# Reading a MarR binding site one side chain at a time

A phenylalanine juts from a helix of our target, with a leucine beside it and a histidine one turn away. The target is a MarR family DNA-binding transcriptional regulator from Variovorax, and the design is a 63-residue helical minibinder.

Target: MNSSLGSIYQPSEYRIDDSFAYLIRRILVLTRTTLDARLRQAGGPTGTQWRLLHYLFLRGPLQVAELARLCETDPAGMTRMLDRLVRQGLCQRLRAPADRRVVNVMLTERGRESAKRLAPELQQIQAELLRGFDDSEVGELRGFLERILDNGQTLGGDPG

Starting binder: SSAAEDRAEAARLYRIIARLIRGLYPKGSPEYREHMALARRRRRRAEVDQLQTLAFALQFGLA

The two are predicted to dock like this:
């Protein structure tokens, strides 16, 4: 079965650096790595520790296994991280009243203040990525991206 | 800020979050339901900081 059906792609001539999908992915990766570095430099928790505080702030108290899954960290690593954050006064462990084997992790007040820094850091990173753009250029960029989204949404149209 | 101001801001943020969720997840998906439920709970409690953080997290794939 030939693979040429419905494709005009020629791999020897494809320029991955010109791919809009690659550029979008690269921008998101740069945003994430910049965020991690800035949260670390502000004297707060490291990138993985920051994700832990973030999820507790968003979702409320969680068990260690849930946090390990969300943070993509093994249980031993999660335990060490939690011990450090508890010593720093950012988190605390609480046993569930109904089942003493269930331990929830929750933020302290200091932990909540630390987690609040995520939104302004993301806002600042976004502003810096658009440094030098005027309002017209930002509008054009948004418009082009919305046209791409519109085309993509018609690809999932109802076959009827 | 006053309780009325917090309720108004929470309602504003909720509308933004709902639009983000509709753009990111298929209606009826577990992610759609989970994030909408969280947003509704935060709105009822006028938890402005959590709603603001959720809105940014959704925009950057951190929710």
């Amino acid at each position: 079965m030939n693979s040429s059906l419905g494709s005009i792609y020629q791999p020897s001539e494809y320029r991955i650096d010109d791919s809009f999908a690659y550029l979008i992915r690269r921008i998101l990766v740069l945003t994430r790595t910049t965020l991690d570095a800035r949260l670390r430099q502000a004297g707060g928790p490291t990138g993985t520790q920051w994700r832990l505080l973030h999820y507790l702030f968003l979702r409320g108290p969680l068990q260690v296994a849930e946090l390990a899954r969300l943070c993509e960290t093994d249980p031993a690593g999660m335990t060490r991280m939690l011990d450090r954050l508890v010593r720093q006064g950012l988190c605390q462990r609480l046993r569930a009243p109904a089942d003493r084997r269930v331990v929830n992790v929750m933020l302290t007040e200091r932990g909540r203040e630390s987690a609040k820094r995520l939104a302004p850091e993301l806002q600042q990173i976004q502003a810096e990525l658009l440094r030098g753009f005027d309002d017209s250029e930002v509008g054009e960029l948004r418009g082009f991206l919305e046209r791409i989204l519109d085309n993509g949404q018609t690809l999932g149209g109802d076959p009827g | 800020s006053s309780a009325a101001e917090d309720r108004a801001e929470a309602a504003r943020l909720y509308r933004i979050i709902a639009r983000l969720i509709r753009g990111l997840y298929p209606k009826g998906s577990p992610e759609y339901r989970e994030h909408m439920a969280l947003a509704r709970r935060r709105r009822r409690r006028a938890e402005v900081d959590q709603l603001q953080t959720l809105a940014f997290a959704l925009q950057f794939g951190l929710a």

Every structure and binding effect here is computed, so however believable, none is a measurement. Each variant is built on the best design so far and compared with it, and all substitutions are in the binder.

## Around the target's L58 and R59

What happens with R42L, F56S and A63M together? R42 hydrogen-bonds to the target backbone at F57 and L58, F56 rests against target A119, L122 and Q123, and A63 makes a backbone hydrogen bond to target R59. The trio is predicted to boost binding and is carried forward. Binder M63 and Q50 now lie against target L58, L42 grazes it, and S56 keeps only target A119. Better burial of that leucine may outweigh the lost hydrogen bonds, though no single substitution can take the credit.

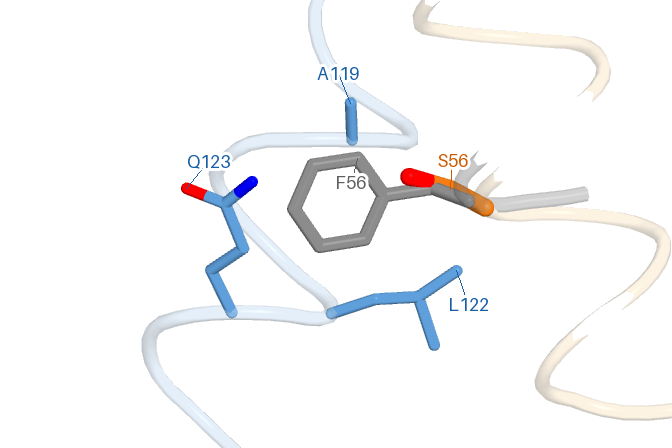
F56S near target A119, L122 and Q123, with the old side chain gray, the new one orange and target residues blue. In every panel, a dashed line is a polar contact in that particular model; the text counts only contacts that most of the models share.

How about E34Y and L62F, where E34 forms a salt bridge with target R59 and L62 leans on target R32? This variant comes out far behind in the prediction. Y34 hydrogen-bonds to target R59 and reaches Y55 and L70, while F62 spreads across target R32, L35, W50, H54 and L118. Despite the added contact, the salt bridge is gone and binder R41 sits near target R59, so repulsion may contribute.

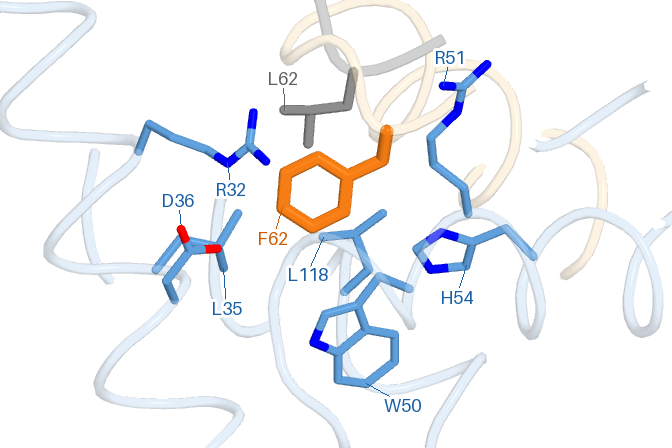
L62F among target R32, L35, W50, H54 and L118.

What do E34D, L42R and A57G do? E34 pairs with target R59, while L42 and A57 skim target L58 and L118, respectively. The combination is computed to be strongly unfavorable. R42 regains a hydrogen bond to the target's L58 backbone, but D34 finds no lasting partner, and binder Q50 and L62 lose contacts. Glycine may also loosen the binder's third helix.

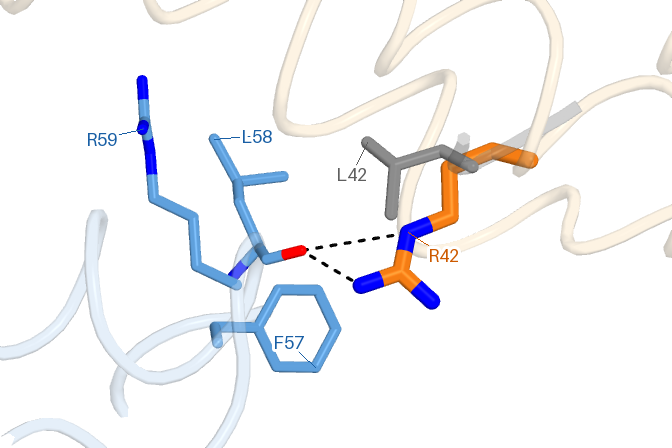
L42R beside target F57, L58 and R59.

## Along the binder's third helix

Does it help to introduce Q52E and S56K, at positions that touch only target A119, the first very lightly? The pair is predicted to be harmless but no improvement, and is not kept. K56 reaches target L122 and hydrogen-bonds to Q123, while E52 stays peripheral. A probably exposed hydrogen bond may gain little over bonding to water.

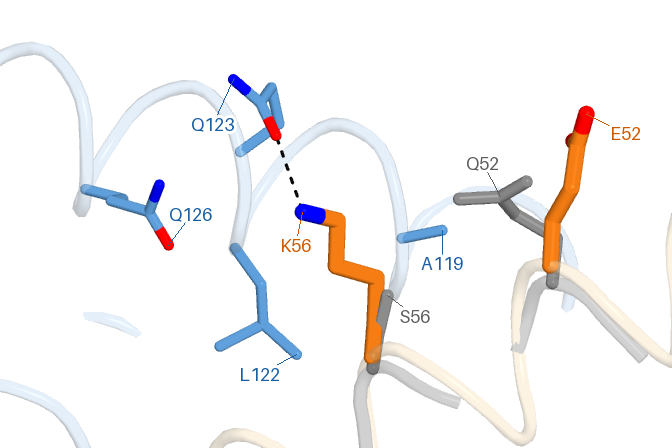
S56K and Q52E facing target A119, L122, Q123 and Q126.

What if E34D comes with T53A, changing the partner of target R59 and a threonine that meets target F57, L58 and L118? This variant comes out ahead in the prediction and becomes the best design so far. D34 again lacks a stable contact and A53 keeps only target F57, but binder L38 gains target R59 and binder A57 gains target H54. Alanine suits a helix, and its smaller size may let the surfaces settle closer, though its effect is not isolated.

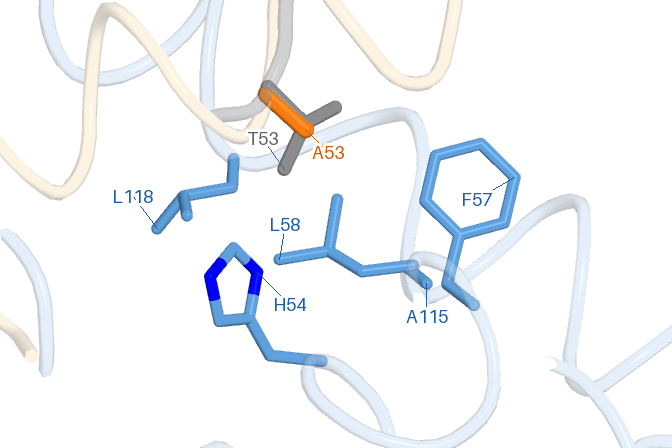
T53A near target H54, F57, L58 and L118.

Does Q52R matter, given that Q52 only brushes target A119? Predicted binding is essentially unchanged, and the glutamine stays. Arginine makes the same faint contact, suggesting that this position lies at the rim.

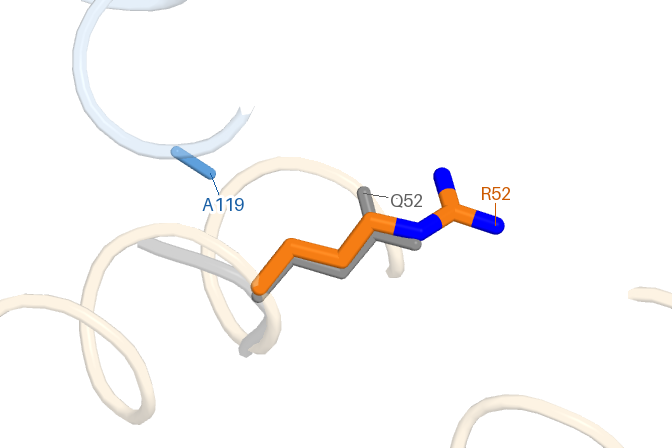
Q52R beside target A119.

## The binder's tail and its neighbors

What comes of L42E, F60W and G61Q? L42 grazes target L58, F60 sits against target T31, L122 and Q126, and G61 makes a backbone hydrogen bond to target R32. The set is predicted to diminish binding sharply, and the binder can no longer be placed reliably. Tryptophan may be too large, or the turn may need glycine's flexibility, but neither guess can be checked.

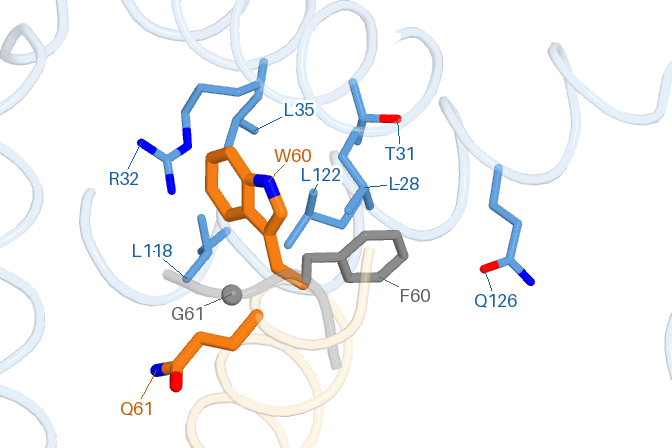
F60W and G61Q laid onto the earlier design's pose, near target T31, R32, L122 and Q126.

And F60I with L62M, where F60 contacts target T31, L122 and Q126, and L62 contacts target R32 and L118? The prediction is about level, so neither is adopted. I60 keeps target L122 and makes a backbone hydrogen bond to R32, while M62 shifts to target W50. The tail seems able to rearrange around these hydrophobic replacements.

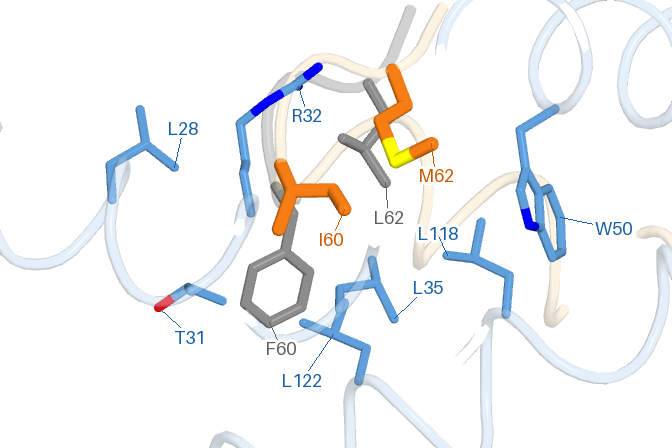
L62M and F60I near target R32, W50 and L122.

How do three phenylalanines fare, in L54F, S56F and M63F? L54 touches target L58, S56 touches target A119, and M63 lies across target H54, Y55 and L58. Together they are computed to be unfavorable. F54 and F63 keep the same partners, F56 adds target L122 and Q123, and binder D34 pairs with target R59. These contacts do not explain the decline.

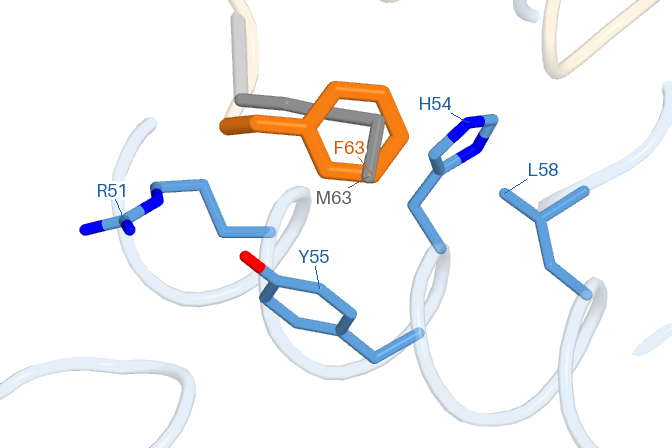
M63F against target R51, H54, Y55 and L58.

What about the subtler L38M and L62I, with L38 resting on target L58 and R59, and L62 on target R32 and L118? The variant falls behind in the prediction. M38 keeps its partners, but I62 moves to target L35, and binder G61 loses its backbone hydrogen bond to target R32. Isoleucine branches close to the backbone, which may disturb the tail.

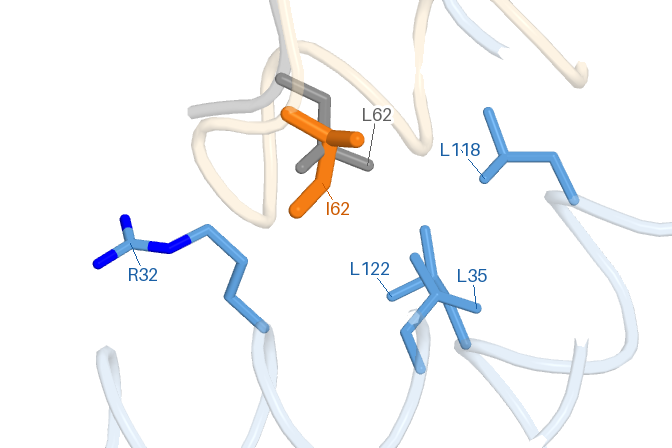
L62I near target R32, L35 and L118.

## The charged flanks of the site

What follows from D34H and S56F, when D34 has no consistent partner and S56 meets target A119? The pair is predicted to be very harmful, leaving no trustworthy model of the complex. Removing an acid near target R59 may cost attraction even without a steady salt bridge, although F56 also appeared in an earlier setback.

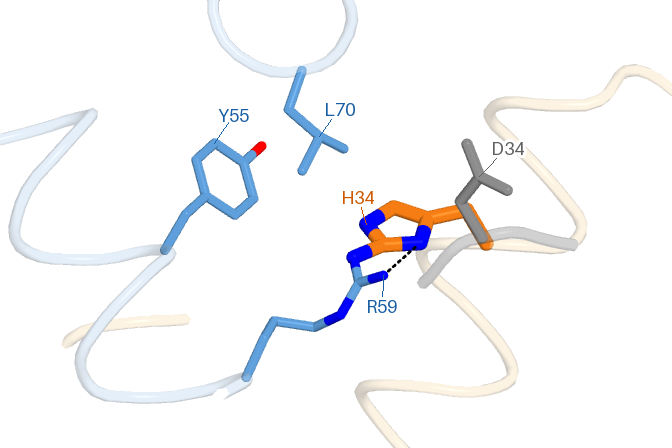
D34H near target Y55, R59 and L70.

What is the effect of D49A, Q50Y and Q52H? D49 forms a salt bridge with target K116, Q50 lies along target F57 and L58, and Q52 skims target A119. Predicted binding drops steeply, and the binder's placement becomes uncertain. Since position 52 has tolerated other changes, the lost charge or the ring at 50 is the likelier cause.

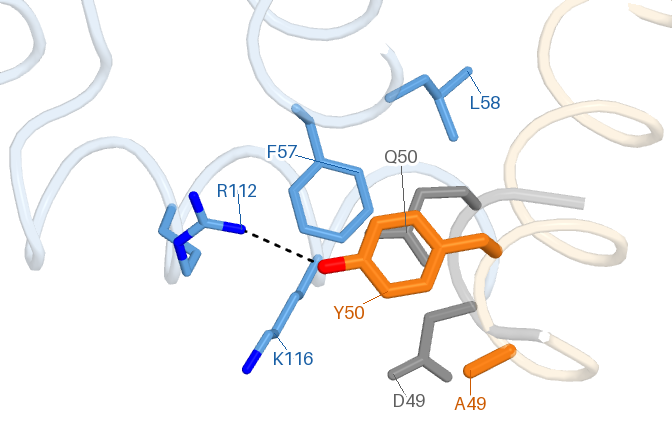
Q50Y and D49A near target F57, L58, R112 and K116.

And R41Y with Q50F, which leave D49 in place? R41 lightly touches target L58 and R59, and Q50 rests against target F57 and L58. This too is computed to be highly unfavorable, with no dependable binding geometry. Both variants with a ring at 50 fare badly, hinting at limited room, though each carries other changes.

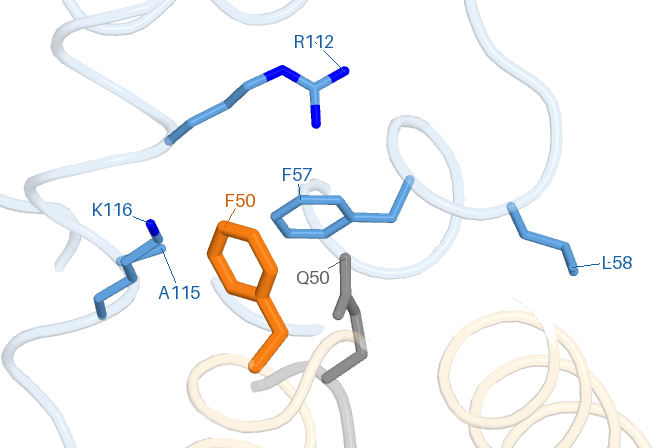
Q50F beside target F57, L58 and K116.

What do D49R, F60I and M63E bring? D49 pairs with target K116, F60 meets target T31, L122 and Q126, and M63 covers target H54, Y55 and L58. The variant lands far behind in the prediction, without a credible docked structure. F60I was tolerated alongside L62M, so suspicion falls on an arginine facing the target's lysine and an acid on a largely hydrophobic patch.

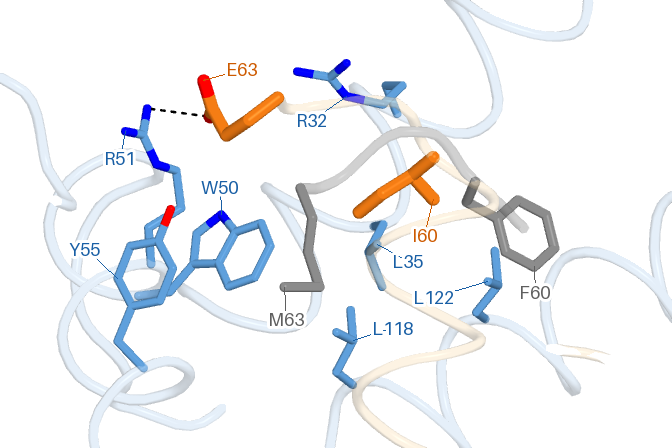
F60I and M63E near target R32, R51, Y55 and L122.

## The target's H54 and the binder's loop

What does A57S do, where the alanine sits against target H54? It is predicted to be helpful and joins the best design so far. Serine keeps the contact and adds a hydrogen bond to the histidine. With nothing else changed, the likely explanation is a small hydroxyl group satisfying a polar partner.

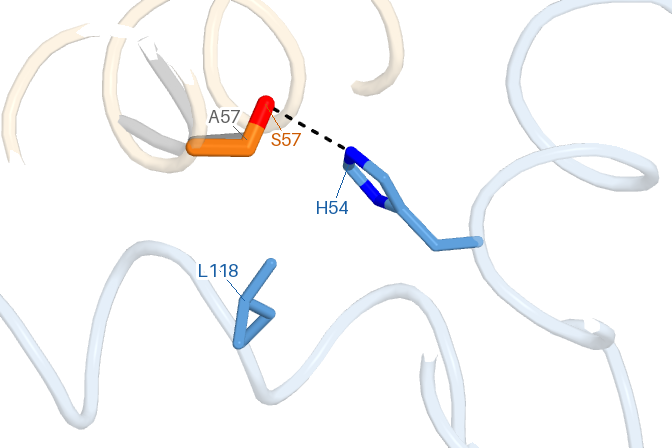
A57S near target H54 and L118.

Does A46P register, in a loop position with no regular target contact? It is predicted to diminish binding and is dropped. Proline stays clear of the target too, but its neighbors shift. Binder E47 gains a salt bridge with target R112 and Q50 a hydrogen bond to the target's F57 backbone, while D49 loses target F57 and Q50 loses target L58. A stiffer loop may reposition the start of the third helix.

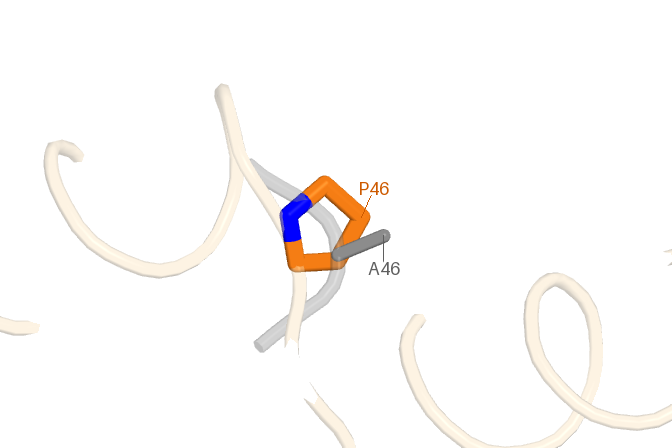
A46P, with no target residue close enough to draw.

## What this target wants

The best design overall carries E34D, R42L, T53A, F56S, A57S and A63M. It comes out far ahead of the start in the prediction, with a confidently modelled interface.

Final binder: SSAAEDRAEAARLYRIIARLIRGLYPKGSPEYRDHMALARRLRRRAEVDQLQALASSLQFGLM

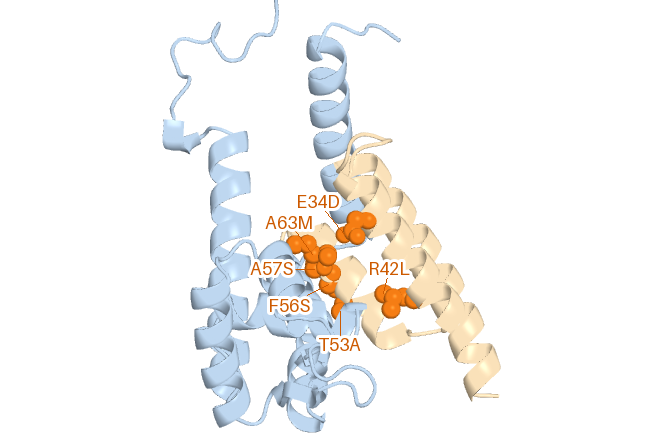
The final complex, with the target pale blue, the binder pale orange and side chains that differ from the start as orange spheres.

The predictions favor covering target F57 and L58 with modest side chains: binder L38, Q50, A53, L54 and M63. Serine at binder position 57 suits target H54, the only gain traced to a single substitution. Acids flank this center, with binder D49 pairing with target K116 and, in the final model, D34 with target R59. Toward the tail, a hydrophobic residue at 60 meets target L122, and G61 and L62 lie by target R32. Position 52 is permissive, and serine suffices at 56.

The predictions argue against proline at 46 and, less certainly because these changes came in groups, against losing either acid, adding charge at 42 or 63, or placing rings at 34, 50, 56 or 62. On this surface, extra contacts alone do not reliably improve computed binding.